# A minibinder for an iron/zinc uptake regulator

Our target was a protein from Eubacteriales, annotated as a regulator of Fe2+/Zn2+ uptake.

Target sequence: MNYSKQRETIYKILSGTKSHPTAEWIYEETKKVLPSVSLGTVYRNLGMLETAGLVKKVSTTLDTEHYDADVSPHAHFVCLKCGRIFDIFCDFDEVNKAATLKGFRTLSAELTATGCCPDCAHQIDTSDGLSSENI

We began with a 67-residue minibinder: NFDTPEAQKVIEILRRLEKKDGVKLSDADKRELLKAYYKARKETGDIQESQVAALWAYMDMMAERNQ

The predicted pose of the binder on its target:
Amino acid sequence: MNYSKQRETIYKILSGTKSHPTAEWIYEETKKVLPSVSLGTVYRNLGMLETAGLVKKVSTTLDTEHYDADVSPHAHFVCLKCGRIFDIFCDFDEVNKAATLKGFRTLSAELTATGCCPDCAHQIDTSDGLSSENI
Amino acid sequence: NFDTPEAQKVIEILRRLEKKDGVKLSDADKRELLKAYYKARKETGDIQESQVAALWAYMDMMAERNQ
Repeated sequence: MNYSKQRETIYKILSGTKSHPTAEWIYEETKKVLPSVSLGTVYRNLGMLETAGLVKKVSTTLDTEHYDADVSPHAHFVCLKCGRIFDIFCDFDEVNKAATLKGFRTLSAELTATGCCPDCAHQIDTSDGLSSENI
Repeated sequence: NFDTPEAQKVIEILRRLEKKDGVKLSDADKRELLKAYYKARKETGDIQESQVAALWAYMDMMAERNQ
């Protein structure tokens, strides 16, 4: 097994999911195909992909780093109940316009919302049927 | 073909790498990295995979120079 196979596999695994995985998750998936891969190799390749602008770290309040191979402008939603991260495809034009009117030069913009995903909101509603406290 | 949008996007990737690593790629270096891009483009037909291939070629080039 050689370096190009390892690097190719790591990128394919990340770009093949929308779950915004951690490096450890990518490592476990890569190890299923390439048992000799190290976690350090995974981190180094993700770091180079990020530096090159070919992947990005998702800006979250979670303790662990999550990665996204979709570098197009979009927002993320972090569910505080289950920890899943979802894509929200929205337009950042208003933020960029407001910054420009104030004289800022925007190099990047990120939006991350937090709250409760539909699945967790549904479970709360059905499991706590005595209360209508959800907003 | 440096005039295509595809080539310009690779050049932008290389510019980010130059800035981050504090290195300067010669025109010959850039041609070699674009050659890696177009080789992958012919083999895979996928732009993103080809940009990644150029990144891998860059990493190999830098590893040979720094050590």

The site was a largely nonpolar patch of the target, formed by helical Met48, Leu49, Thr51 and Ala52 and the loop residue Leu54, with Arg7, Tyr11 and Asn45 alongside. The binder covered it with its first and third helices. Every structure and binding effect here was predicted by computer, and none was measured.

A script made each candidate by placing replacements in the best binder so far, the incumbent.

## The nonpolar patch

The first candidate was Arg16→Met + Tyr58→Phe. The arginine had touched target Ala52 and hydrogen-bonded to its backbone, while the tyrosine lay against target Met48. Incorporating the pair was predicted to reduce affinity sharply. No reliable pose emerged, perhaps partly because methionine cannot supply that hydrogen bond.

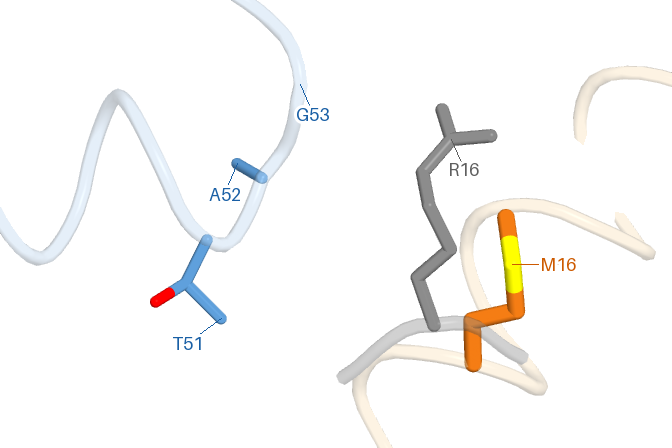
Arg16→Met near target Thr51, Ala52 and Gly53, with the old side chain gray, the new one orange and the target blue. Throughout, dashed lines are the polar contacts of just the one model drawn; some don't hold up in repeat predictions, and the text doesn't count them.

Next came Gln51→Met + Met59→Phe, at residues resting on target Leu54 and Met48 respectively. With these in place, modelled engagement was worse than the incumbent's. The pose became uncertain, so we could only suspect that a rigid ring fitted less easily than flexible methionine.

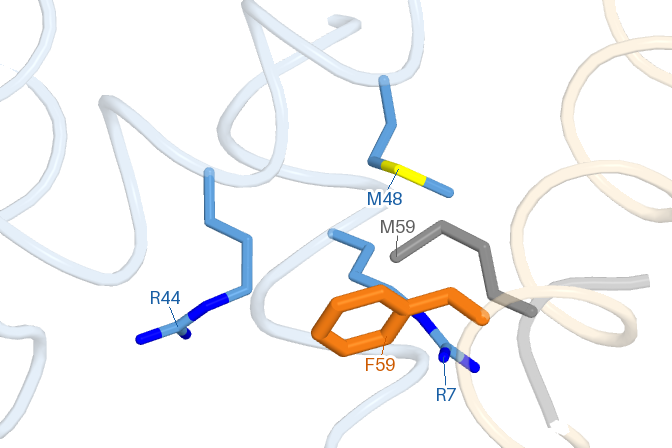
Met59→Phe near target Arg7, Arg44 and Met48.

Ile13→Asp + Leu55→Ala + Tyr58→Ser altered the middle of the patch. Ile13 had touched target Ala52 and Leu54, Tyr58 target Met48, and Leu55 all of these plus Leu49. The prediction was a regression from the incumbent, with no dependable placement. Smaller or charged side chains probably covered this greasy surface poorly.

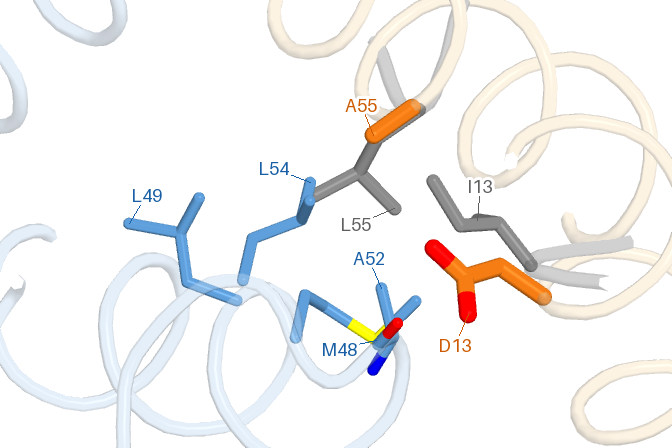
Leu55→Ala and Ile13→Asp, laid onto the earlier pose, with target Met48, Leu49, Ala52 and Leu54.

In Ile11→Leu + Leu17→Val + Trp56→Phe, the isoleucine had no steady contact, Leu17 met target Thr51 and Ala52, and Trp56 met target Arg7, Asn45 and Leu49. Predicted binding improved greatly, making this the incumbent. Leu11 stayed off the target, Val17 reached its Met48 and Ala52, and Phe56 its Arg7, Tyr11 and Leu49. The binder's unchanged Gln48 gained hydrogen bonds to target Tyr11 and the backbone of Leu54 and Ala69. Smaller side chains may have allowed closer seating, though no replacement could be credited alone.

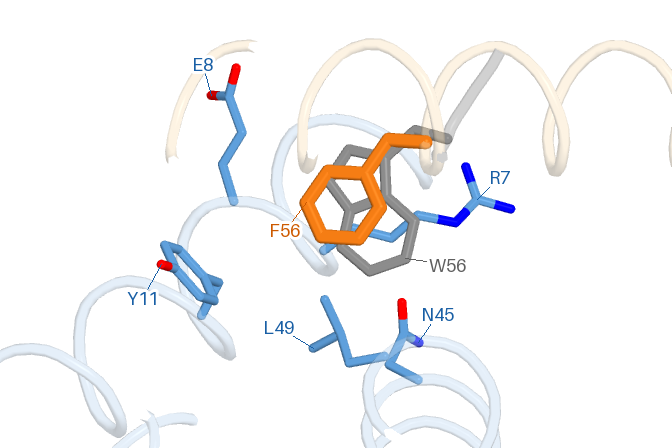
Trp56→Phe among target Arg7, Glu8, Tyr11, Asn45 and Leu49.

## The target's loops and the periphery

Lys24→Arg + Gln48→Lys paired a binder loop residue lacking steady contact with that hydrogen-bonding glutamine. Incorporating them boosted computed affinity, and both were carried forward. Arg24 remained off the target. Lys48 gave up the bond to target Tyr11, but bonded to the Leu54 and Ala69 backbone and leaned on Leu54. Its charged tip plausibly suited backbone carbonyls.

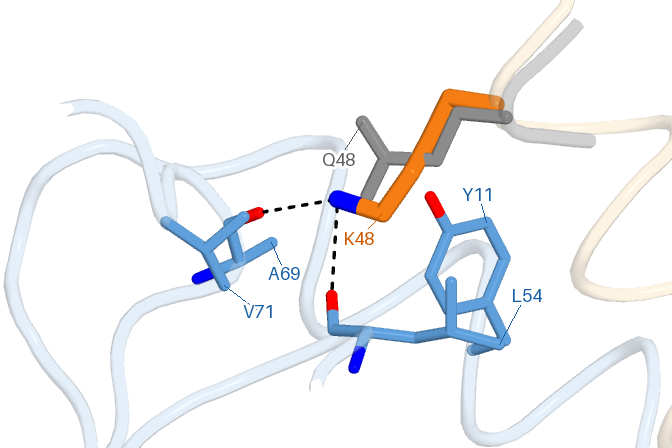
Gln48→Lys beside target Tyr11, Leu54, Ala69 and Val71.

Lys35→Ala + Asp46→Ser lay in the binder's second helix and a loop, neither steadily touching the target. With them in place, the target was predicted to be engaged better, and this became the incumbent. The new residues made no steady contact either, so the interface did not explain the gain.

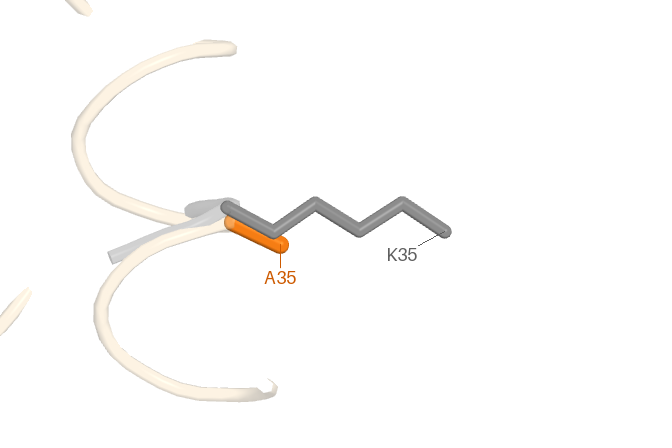
Lys35→Ala, with no target residue close enough to draw.

Glu49→Phe + Tyr58→Phe changed a residue without a steady partner and the ring on target Met48. Modelled binding regressed from the incumbent's. Phe49 found target Tyr11 and Phe58 kept Met48, but binder Arg16 and Val17 lost target Thr51, and binder Ile13 moved from target Ala52 to Leu54. The added contact may have come at the expense of the first helix.

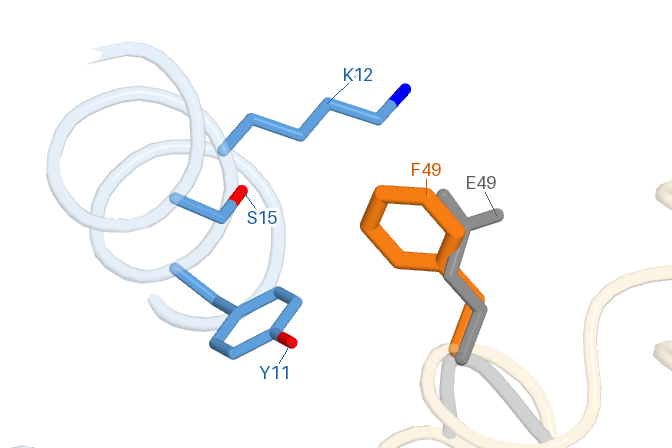
Glu49→Phe near target Tyr11, Lys12 and Ser15.

Lys48→Arg + Tyr58→His altered the lysine bonded to the target's loop backbone and, again, the ring on target Met48. Predicted binding was severely impaired, and the pose was unresolved. Arginine's broad tip may have fitted badly, or histidine may have been too polar.

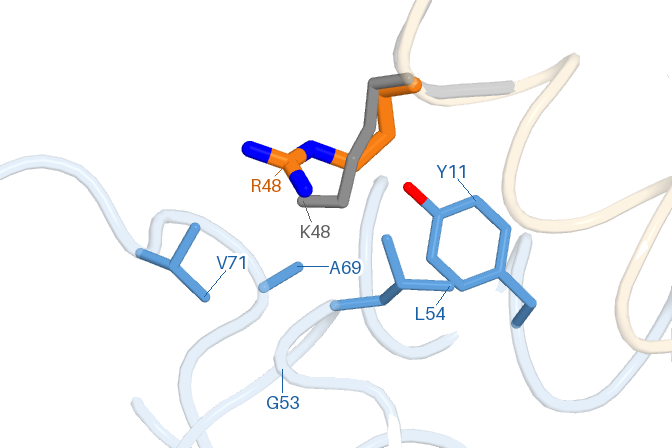
Lys48→Arg, laid onto the earlier pose, near target Tyr11, Leu54, Ala69 and Val71.

## The Arg7 flank and the patch's edges

Then came Arg16→Lys + Lys48→Glu + Met59→Gln. Arg16 had held target Thr51 and Ala52, Lys48 the loop backbone, and Met59 target Arg7 and Met48. Incorporating these cut computed affinity steeply. Gln59 hydrogen-bonded to target Arg7 and stayed on Met48, but Lys16 lost its bond to target Ala52, and Glu48 merely grazed target Tyr11. A carboxylate cannot donate hydrogen bonds to carbonyls, a likely part of the cost.

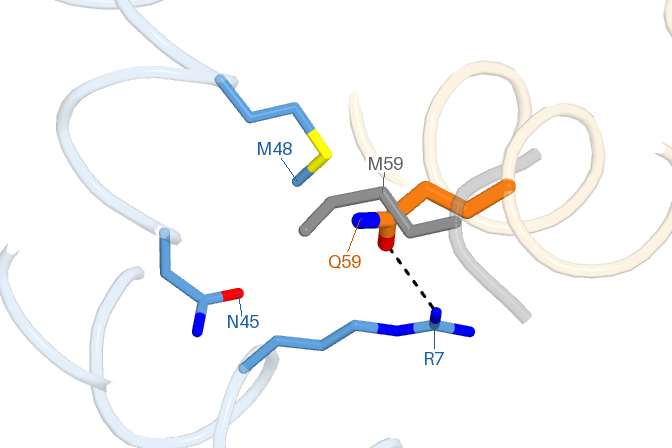
Met59→Gln with target Arg7, Asn45 and Met48.

In Ile13→Leu + Phe56→Tyr + Asp60→Glu, Ile13 had touched target Ala52, Phe56 target Arg7, Glu8, Tyr11 and Leu49, and Asp60 had salt-bridged to that Arg7. The target was predicted to be engaged about as well as by the incumbent, which stayed. Leu13 added target Leu54, Tyr56 traded target Leu49 for a hydrogen bond to Asn45, and Glu60 kept the bridge. Binder Asp21 gained a bridge to target Arg44, while binder Val52 lost target Leu49. Gains and losses apparently balanced.

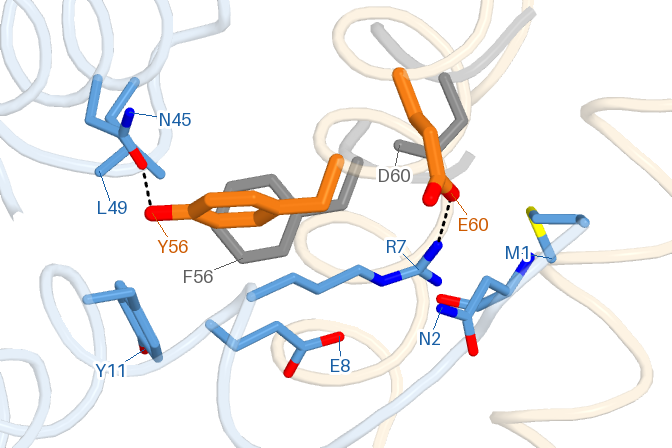
Phe56→Tyr and Asp60→Glu near target Arg7, Glu8, Tyr11, Asn45 and Leu49.

Val17→Phe + Lys48→Glu changed the valine on target Met48, Thr51 and Ala52, along with the loop-binding lysine. The prediction was a large regression, without a trustworthy pose. Glutamate again removed a donor, and the ring may have crowded the valine's niche.

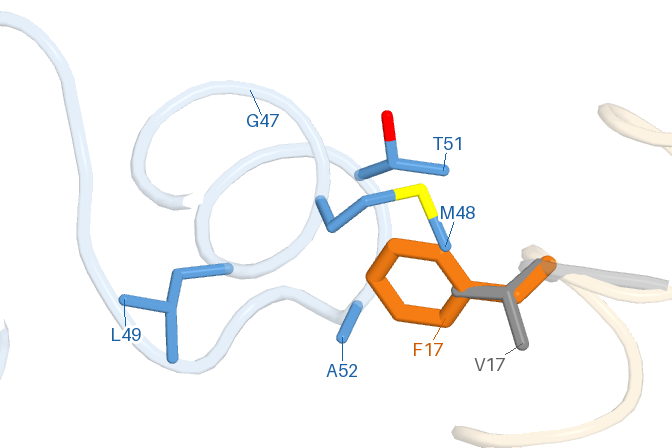
Val17→Phe, laid onto the earlier pose, against target Met48, Thr51 and Ala52.

Phe56→Tyr + Met59→Pro involved residues that both touched target Arg7, with Phe56 also on its Tyr11 and Met59 on its Met48. Modelled binding was badly impaired, and no clear pose remained. Tyr56 had been tolerated in other company, so suspicion fell on proline, which disrupts helices.

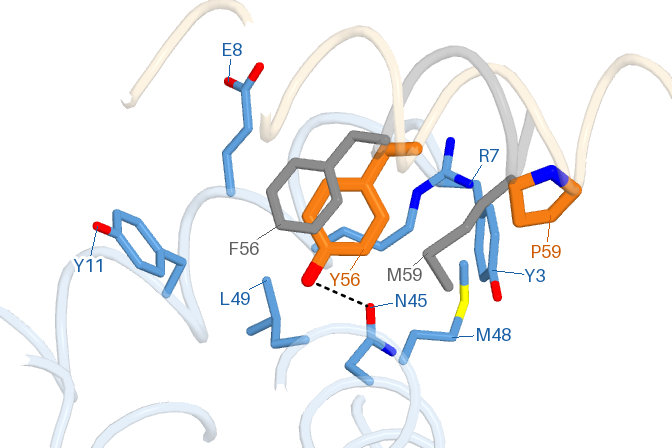
Phe56→Tyr and Met59→Pro near target Arg7, Tyr11, Asn45 and Met48.

Lys48→Tyr + Asp60→Ser replaced the charged partners of the target's loop backbone and its Arg7. Incorporating them was predicted to lower affinity greatly. Tyr48 kept the backbone bonds and touched target Tyr11 and Leu54, while Ser60 hydrogen-bonded to target Arg7. Neutral bonds may have been poor substitutes for charged ones.

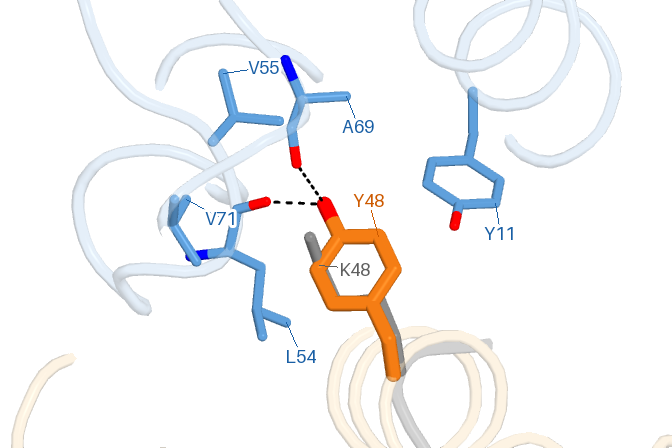
Lys48→Tyr among target Tyr11, Leu54, Val55, Ala69 and Val71.

## Around the binder's central leucine

Glu49→Leu + Leu55→His combined a position without steady contact and the leucine spanning target Met48, Leu49, Ala52 and Leu54. With these in place, computed engagement fell far below the incumbent's. The binder could not be placed reliably, and burying a polar ring was a likely reason.

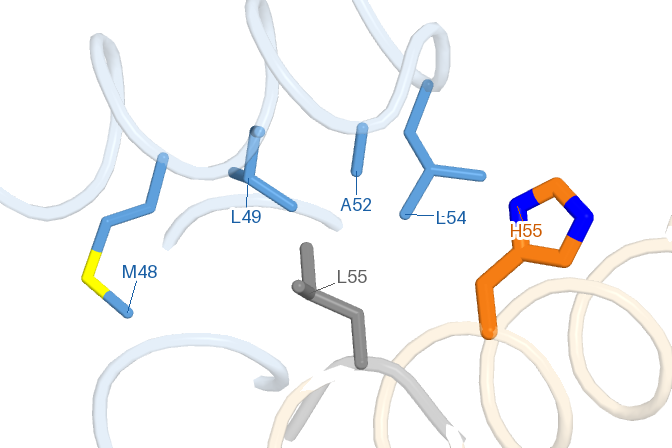
Leu55→His facing target Met48, Leu49, Ala52 and Leu54.

Lys20→Asn + Tyr58→Trp + Asp60→Leu altered the partners of target Thr51, Met48 and Arg7 respectively. The prediction was a steep regression, with no settled pose. Leucine could not form the salt bridge, though tryptophan's bulk or asparagine's shorter reach may also have mattered.

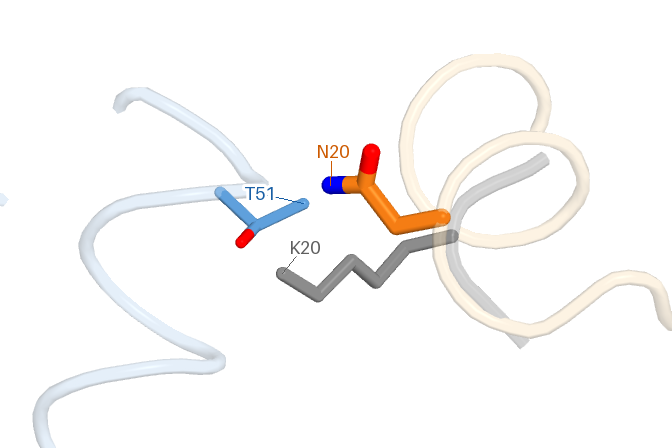
Lys20→Asn, laid onto the earlier pose, beside target Thr51.

Lys48→Tyr + Glu49→Ala changed the lysine on target Leu54 and Ala69, and its neighbor without a steady partner. Predicted binding was strongly impaired. Tyr48 again made the backbone bonds, and Ala49 only brushed target Tyr11. Since Asp60 was intact this time, the result cast more suspicion on losing the lysine, without isolating it.

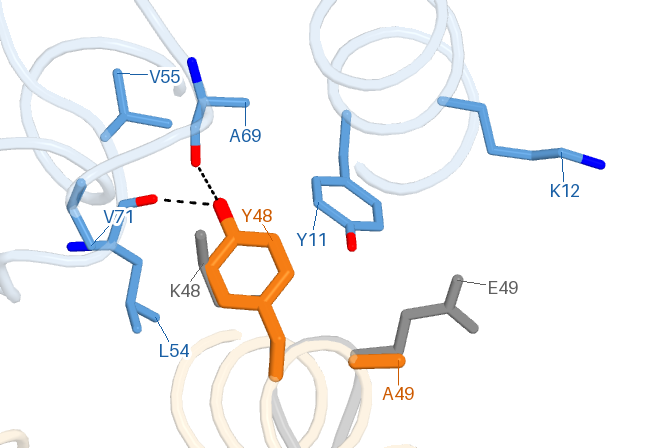
Lys48→Tyr and Glu49→Ala near target Tyr11, Lys12, Leu54 and Ala69.

In Val17→Ala + Lys20→Asn + Leu55→Phe, Val17 and Leu55 had shared target Met48 and Ala52, while Lys20 touched target Thr51. Incorporating them reduced modelled affinity heavily. Phe55 and Asn20 kept their partners, but Ala17 lost steady contact and binder Arg16 lost its backbone bond to target Ala52. A larger central residue and a smaller neighbor may have unseated the first helix.

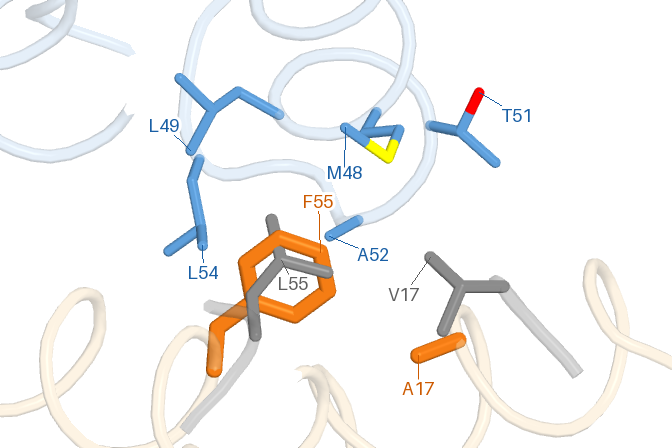
Leu55→Phe and Val17→Ala with target Met48, Leu49, Thr51, Ala52 and Leu54.

## What this target wants

The best design carried Ile11→Leu + Leu17→Val + Lys24→Arg + Lys35→Ala + Asp46→Ser + Gln48→Lys + Trp56→Phe. Its predicted binding was far better than the starting design's, and its interface was modelled with confidence.

Final sequence: NFDTPEAQKVLEILRRVEKKDGVRLSDADKRELLAAYYKARKETGSIKESQVAALFAYMDMMAERNQ

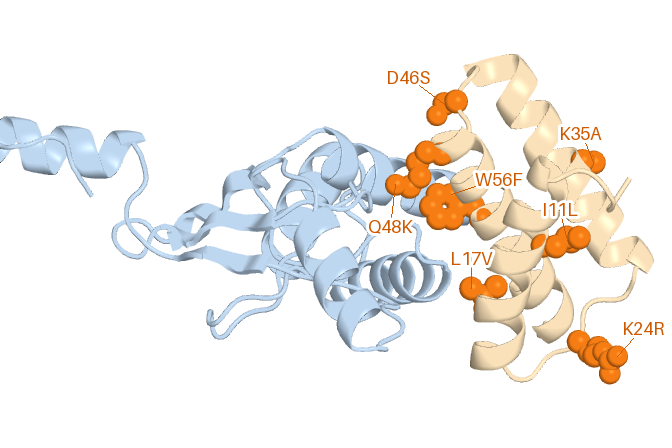
The final complex, target pale blue and binder pale orange, with side chains that differ from the start as orange spheres.

The predictions favored moderately sized nonpolar side chains over the target's patch: binder Leu55 at the center, with Ile13, Val17, Val52 and Met59 around it. They favored phenylalanine at binder position 56, against target Arg7 and Tyr11, with tyrosine tolerated in one combination. No candidate that replaced binder Tyr58, on target Met48, came out ahead.

At the rim, they favored binder Arg16 bonded to the target's Ala52 backbone, Lys48 bonded to its Leu54 and Ala69 backbone, and an acid at binder position 60 facing its Arg7.

They disfavored candidates with polar or bulkier residues at binder position 55, much larger or smaller ones at 17, glutamate, arginine or tyrosine at 48, proline in the third helix, or no charge at 60. Because the replacements always came in groups, each of these preferences remained an inference.